The target is a bacterial HIT family protein.

Target sequence: MEGCHTCGLVVRRDRSEAQPWDQILRTPGVDVVHAYNTSLPGWIVIVTRRHLAAIDEMNDAEEAELGPLIRDVSVALKRAVQCAKTYVMQFAEAEGHSHVHFHIVPRAEDLPPENRSAKCFNYLGVDASEQLSDEAMNEVTATIREHLVATRAWVGRA

Starting binder sequence: GVEVLRYRENGLWNFMILEVDDDGDVLRILKILAAKSPSREDAERVRAEALREAERLDRELRRRR

This is the structural model for those sequences.
């Protein structure tokens, strides 16, 4: 959709112009990516490839992918970064920018109390000096991808 | 109490209004407001709206107790 930042990112992935961390896994319905403006390794976003403004607009195929994928990403995160569990959140409140996406955030056992629950968003939108490098994100997401593809056949790409 | 948390999502600043207990632990999310564009002007307008709304919600919560 014209004017949608998230749609622009999907197009960039279609053109093979994205970093590895920005295309961890591409299924028929979604893109699995690392968040780009975070200081937290393993902050994953599952983005619908179609421009959907709300979850109730998902079709049956997209719906069928989502539950198993959220579970598999959470398992992969637990293995890759040793978190105790994951937080799963969907908001997309910006008017005109409501493209459906799901945050899957690793909750380490020792995550500081002031950054737990909704406060985990303290790690998102950080200053450039605090943002993870491409190299750091590529390293952690390569591990996440490795676990995802070992768990089940998510991609028919190759 | 009530706190406002800022974060960036889809290239836009968001402001989440939280109800917190005396220890600062989150009890619930009351509201989320988002800027309509990446401009600083939109972000500051929505931030001001979020702070005003947080004060309103804080007063409402105190009245119910």
């Amino acid at each position: 959709m014209e004017g949608c930042h998230t749609c622009g990112l999907v197009v960039r992935r279609d053109r093979s112009e994205a970093q590895p961390w920005d295309q961890i896994l591409r299924t028929p319905g979604v893109d699995v990516v690392h968040a780009y403006n975070t200081s937290l390794p393993g902050w994953i976003v599952i983005v619908t490839r179609r421009h959907l403004a709300a979850i109730d607009e998902m079709n049956d195929a997209e719906e069928a992918e989502l539950g198993p994928l959220i579970r598999d990403v959470s398992v992969a995160l637990k293995r890759a970064v040793q978190c105790a569990k994951t937080y799963v959140m969907q908001f997309a409140e910006a008017e005109g920018h409501s493209h459906v996406h799901f945050h899957i955030v690793p909750r380490a056992e020792d995550l500081p109390p002031e950054n737990r629950s909704a406060k985990c968003f303290n790690y998102l939108g950080v200053d450039a000096s605090e943002q993870l490098s491409d190299e750091a994100m590529n390293e952690v997401t390569a591990t996440i991808r490795e676990h995802l593809v070992a768990t089940r056949a998510w991609v028919g790409r190759a | 109490g009530v706190e406002v948390l800022r974060y960036r999502e889809n290239g836009l600043w968001n402001f989440m209004i939280l109800e917190v207990d005396d220890d600062g632990d989150v009890l619930r999310i009351l509201k989320i407001l988002a800027a309509k564009s990446p401009s600083r002007e939109d972000a500051e307008r929505v931030r001001a709206e979020a702070l005003r709304e947080a004060e309103r919600l804080d007063r409402e919560l105190r009245r119910r107790r």

All structures and changes in binding described here come from computation, not from experiment.

## Trial 1: Position 6

R6Y, in the binder's first strand, weakens predicted binding. R6 only grazes target F121 and L124, and the tyrosine variant cannot be placed reliably, so the contacts do not explain the loss. The starting design remains the baseline.

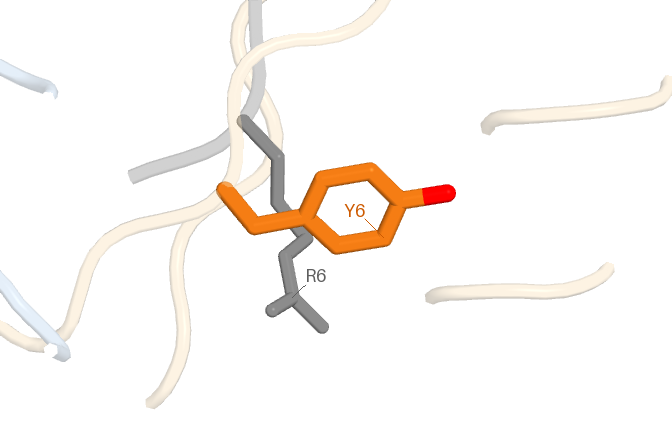
Close-up of R6Y, with the old side chain gray and the new one orange; target residues, blue in other close-ups, are too distant to appear. Here and below, any dashes link polar atoms that lie close in one sampled model; the description keeps to bonds found in a majority of the models.

## Trial 2: Position 26

With the loop mutation V26P, computed binding goes down sharply. V26 rests against target S117 and K119, whereas the variant has no dependable bound structure. Proline restricts the backbone and removes its amide hydrogen, which may distort this loop.

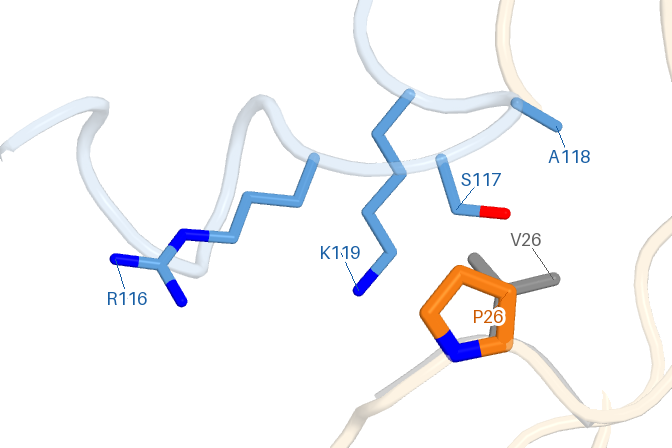
V26P beside target R116, S117, A118 and K119.

## Trial 3: Position 18

L18F, in the second strand, makes the design far less likely to bind, by the model. L18 lies against target K119, whose long hydrocarbon stem can support a nonpolar partner. The variant's placement is uncertain, but a rigid ring may be too bulky here.

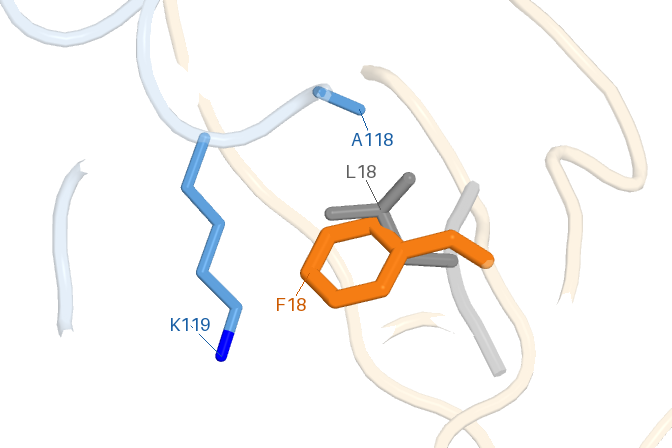
L18F beside target A118 and K119.

## Trial 4: Positions 3, 10 and 24

Together, E3Q, N10Q and G24L are expected to reduce affinity. In the baseline, target K119 forms a salt bridge with binder E3 and a hydrogen bond with the backbone of binder G24, while N10 hydrogen-bonds to target T6 and H101. No reliable complex emerges, and the lost charge, longer amide or less flexible loop could each be responsible.

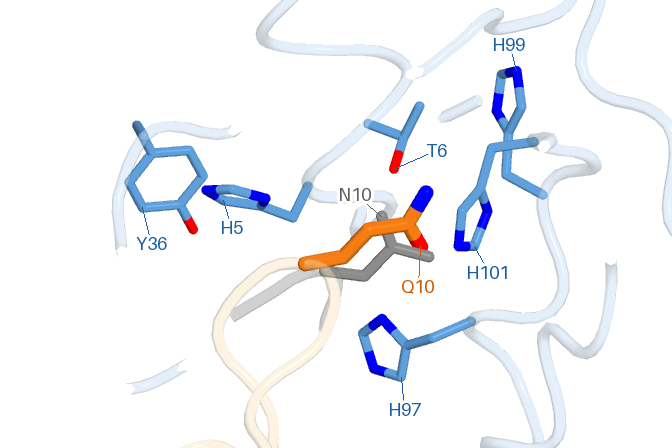
N10Q overlaid on the baseline pose, near target H5, T6 and H101.

## Trial 5: Positions 18 and 32

Predicted binding is much weaker with L18K and I32V. The first puts a positive charge where leucine meets target K119; the second shortens a third-strand side chain touching target F91 and E93. Repulsion and poorer packing are both plausible, though the bound arrangement is unresolved.

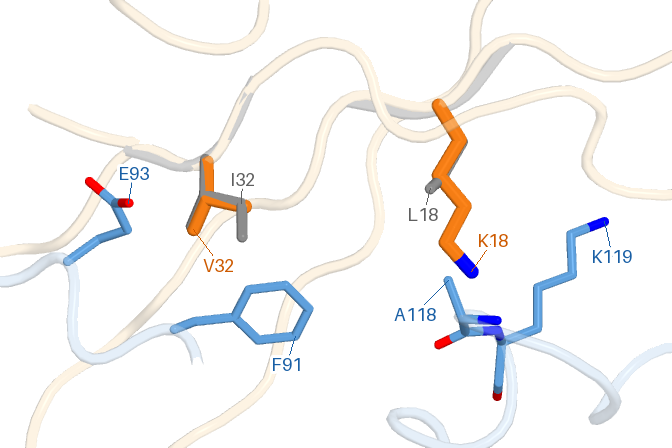
I32V and L18K overlaid on the baseline pose, with target F91, E93, A118 and K119.

## Trial 6: Position 10

With the loop mutation N10F, computed binding goes up. Asparagine's hydrogen bonds to target T6 and H101 give way to packing against target L9 and H101 and a backbone hydrogen bond with target H5. Binder R8 also gains a backbone-to-backbone hydrogen bond with target L124. The site appears to reward a broad nonpolar surface more than a small amide. This variant becomes the baseline.

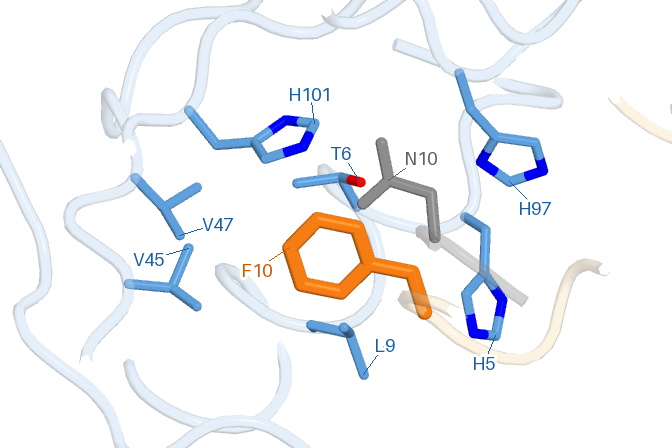
N10F among target H5, T6, L9 and H101.

## Trial 7: Position 8

R8V, in the first strand, is expected to reduce affinity. Valine touches target N37 and G125, but the backbone hydrogen bond with target L124 disappears. A side-chain change can thus disturb main-chain pairing, and the new packing apparently does not compensate.

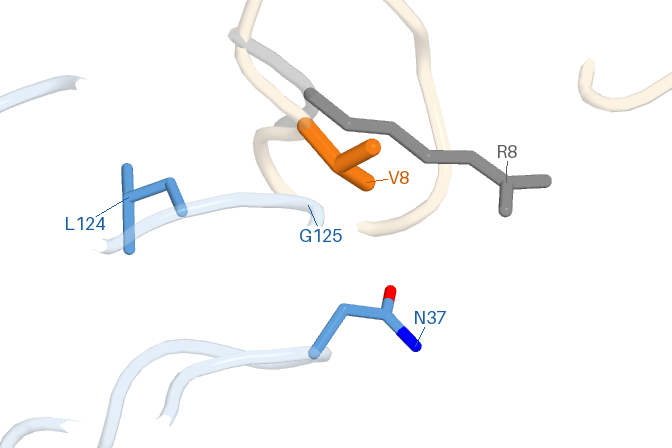
R8V beside target N37, L124 and G125.

## Trial 8: Positions 10, 18 and 32

By the model, F10E, L18F and I32P leave the design far less likely to bind. Glutamate replaces the ring against target L9 and H101, and proline interrupts a strand beside target F91. L18F is already unfavorable alone, and without a trustworthy complex the contributions of the others remain unknown.

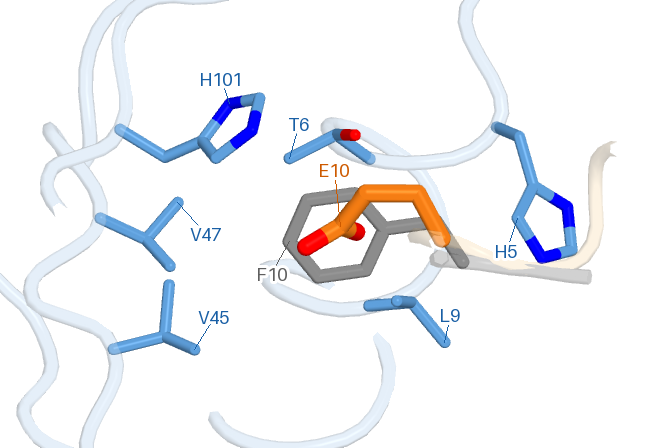
F10E overlaid on the baseline pose, near target H5, L9 and H101.

## Trial 9: Positions 20 and 36

Computed binding falls steeply with V20F and K36S. In the second strand, F20 presses on target K119, which valine only brushes, while binder E3 and L18 lose their contacts with that lysine. Binder loop position 36 trades packing on target E95 for a backbone hydrogen bond to target H97. The ring may displace the lysine's better partners, although neither mutation is tested alone.

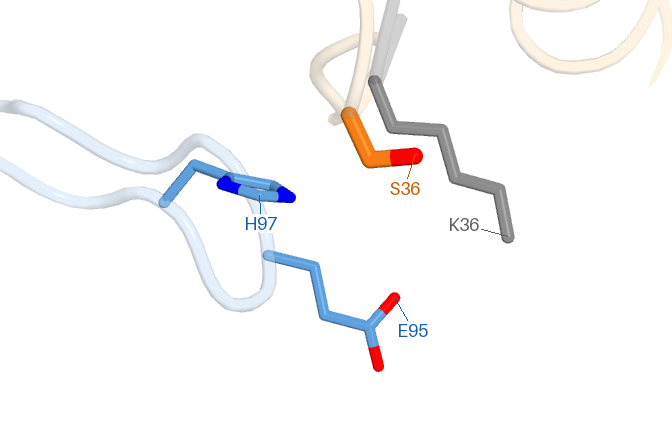
K36S beside target E95 and H97.

## Trial 10: Positions 9, 10 and 34

Combining E9Y, F10Q and A34Y makes predicted binding weaker. Y9 lies against target V45, H101, H103 and L124, giving up glutamate's hydrogen bonds to those histidines. Q10 touches target H5 and hydrogen-bonds to T6, but lacks the ring's packing. Y34 adds a contact with target E93 as binder I32 loses its own. Removing F10 may outweigh these additions, consistent with trial 6.

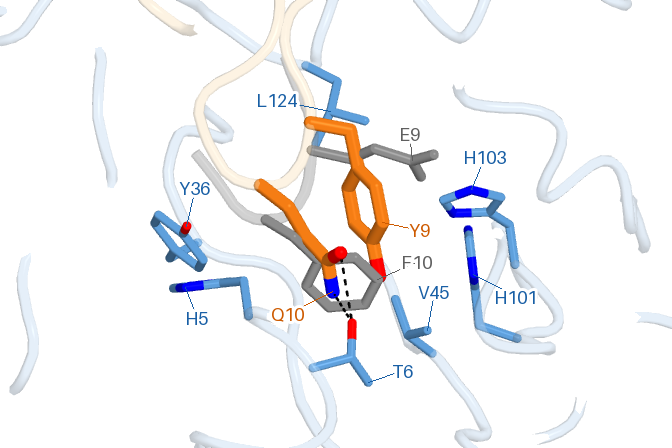
F10Q and E9Y among target H5, T6, V45, H101, H103 and L124.

## Trial 11: Positions 8 and 31

R8N with K31R is expected to enhance affinity. N8 keeps the backbone pairing with target L124 and adds a hydrogen bond to target N37, a natural partner for another amide. Elsewhere, binder F10 gains contact with target Y36, and binder A34 leaves target A94. Neither residue at position 31 holds a steady contact, so N8 is the likelier contributor, though this is not isolated. Both mutations enter the baseline.

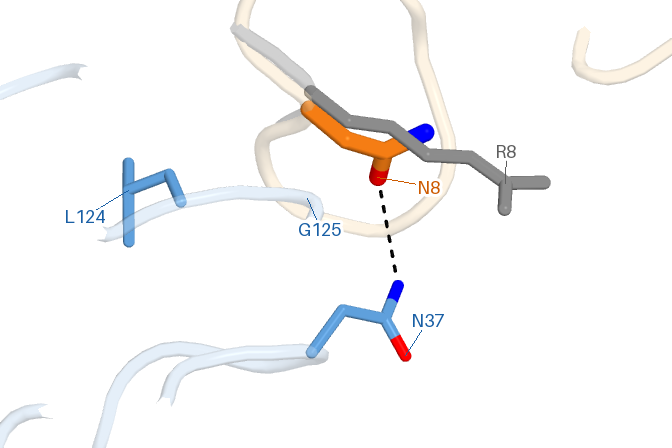
R8N beside target N37, L124 and G125.

## Trial 12: Position 32

Predicted binding is much weaker with I32S. Serine still touches target E93 but no longer reaches F91, and binder L5 loses contact with target K119. A small polar side chain probably cannot cover the target's aromatic ring as isoleucine does.

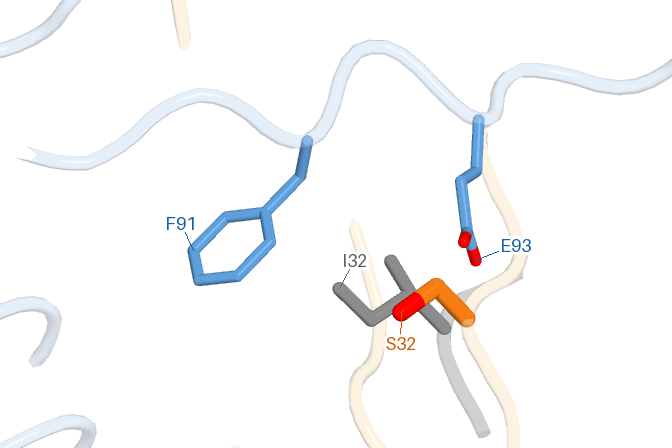
I32S beside target F91 and E93.

## Trial 13: Positions 5 and 7

With L5N and Y7M in the first strand, computed binding goes down. N5 exchanges packing on target F121 for a hydrogen bond to N122, while M7 keeps target F121 but trades L124 for F91. Binder R6 gains hydrogen bonds to the target backbone, yet binder N8 loses its bonds to target N37 and L124. The strand seems to settle into a less favorable arrangement.

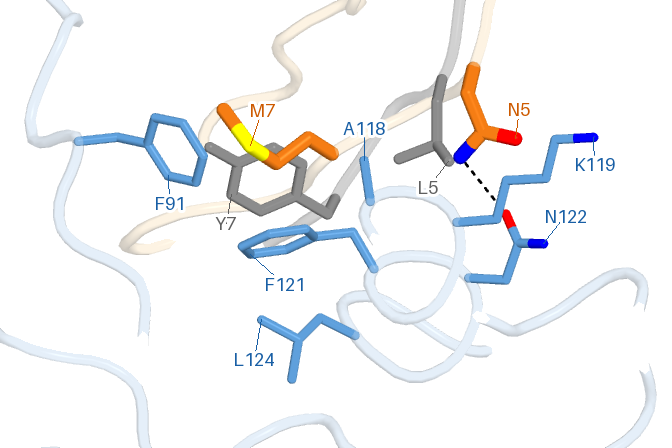
L5N and Y7M among target F91, K119, F121, N122 and L124.

## Trial 14: Positions 9, 14 and 36

E9F, N14H and K36N make the design more likely to bind, by the model. F9 gives up glutamate's hydrogen bonds and nestles against target V45, H101, H103 and L124, whose aliphatic groups and rings suit an aromatic partner. N36 hydrogen-bonds to target H97, which binder H14 only skims and binder L12 now contacts. Binder M16 loses target F91.

Tyrosine has the same partners as F9 in trial 10, with different accompanying mutations and the opposite outcome, so this packing alone guarantees no gain. All three mutations join the baseline.

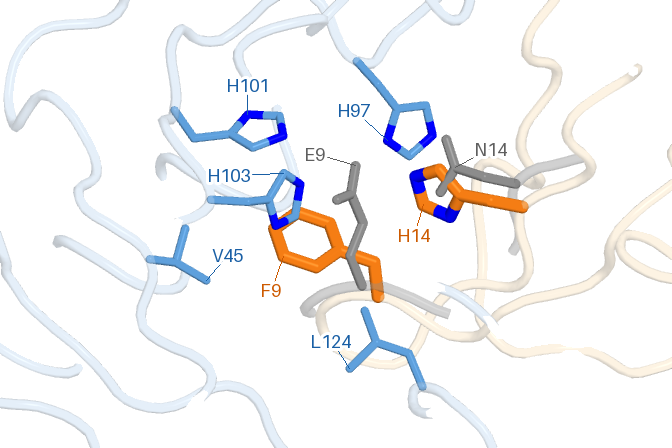
E9F and N14H among target V45, H97, H101, H103 and L124.

## Trial 15: Positions 18, 20 and 31

L18V, V20Q and R31K are expected to reduce affinity greatly. In the baseline, V20 and R31 make only glancing contact with the target, whereas L18 sits against target K119. Shortening that leucine is a plausible cause, but the variant yields no clear binding geometry to support this.

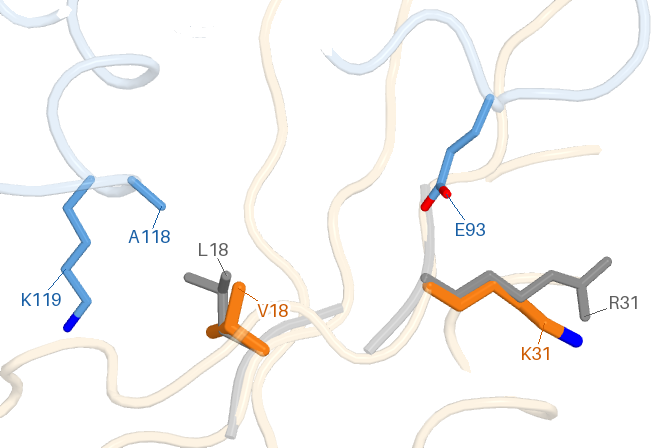
L18V and R31K overlaid on the baseline pose, with target E93, A118 and K119.

## Trial 16: Positions 8 and 16

Computed binding drops sharply with N8H and M16F. Rings replace both the amide bonded to target N37 and the flexible second-strand methionine against target F121. Either might fit poorly, and the model cannot position this variant with confidence.

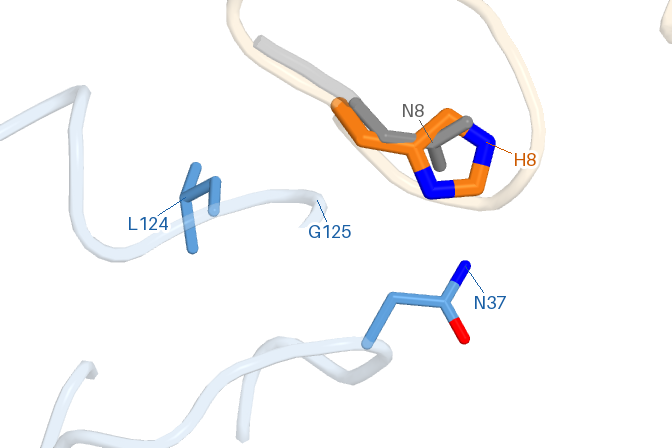
N8H overlaid on the baseline pose, near target N37, L124 and G125.

## Trial 17: Positions 31 and 32

With R31G and I32S, predicted binding is far weaker. No well-defined complex results. Losing isoleucine's contact with target F91 could suffice, as trial 12 suggests, and glycine may also loosen the third strand.

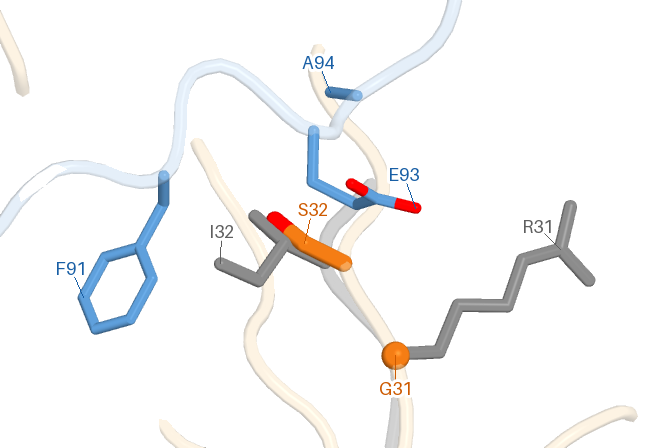
I32S and R31G beside target F91, E93 and A94.

## Trial 18: Position 31

R31H leaves the design less likely to bind, by the model. Arginine just reaches target E93, and histidine has no lasting target contact. Weaker attraction to the acidic side chain is possible, but so marginal a contact explains little.

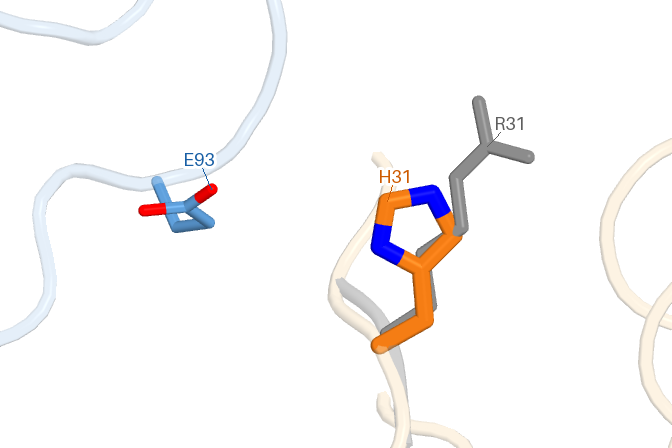
R31H beside target E93.

## The resulting design

The best design is the baseline from trial 14, carrying R8N, E9F, N10F, N14H, K31R and K36N. Its predicted binding is much stronger than that of the starting binder, and its interface is modelled with confidence.

Final binder sequence: GVEVLRYNFFGLWHFMILEVDDDGDVLRILRILAANSPSREDAERVRAEALREAERLDRELRRRR

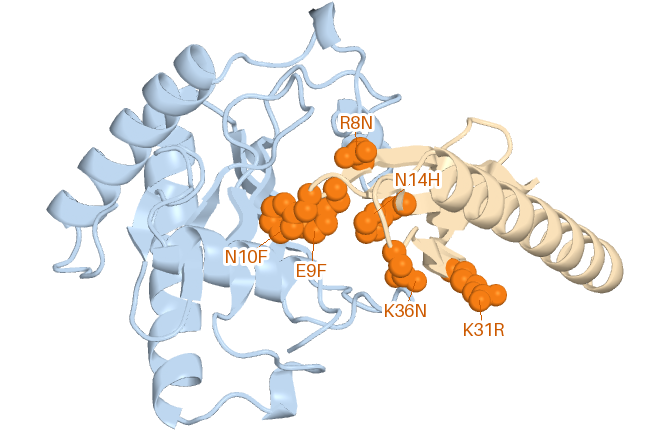
The final complex, with the target pale blue, the binder pale orange and side chains that differ from the start as orange spheres.

The predictions favor aromatic side chains at the end of the binder's first strand and in the adjoining loop. F10, the only gain shown by a lone mutation, ends up against target L9, V33, Y36, V45 and V47, while F9 covers target V45, H101, H103 and L124. Small amides supply polar contacts: binder N8 bonds to target N37 and the L124 backbone, and binder N36 to target H97.

They also favor keeping binder E3, L5, L18, G24 and V26 around target K119, where they provide an opposite charge, aliphatic packing and a backbone hydrogen bond. Target F91 is best met by hydrophobic side chains such as binder I29 and I32, and target F121 by binder L5, Y7 and M16. Arginine is preferred to histidine at binder position 31.

Single mutations argue against tyrosine at binder position 6, valine at 8, phenylalanine at 18, proline at 26 and serine at 32. With less certainty, the combined mutations warn against a polar residue at position 10 and against added bulk or positive charge beside target K119.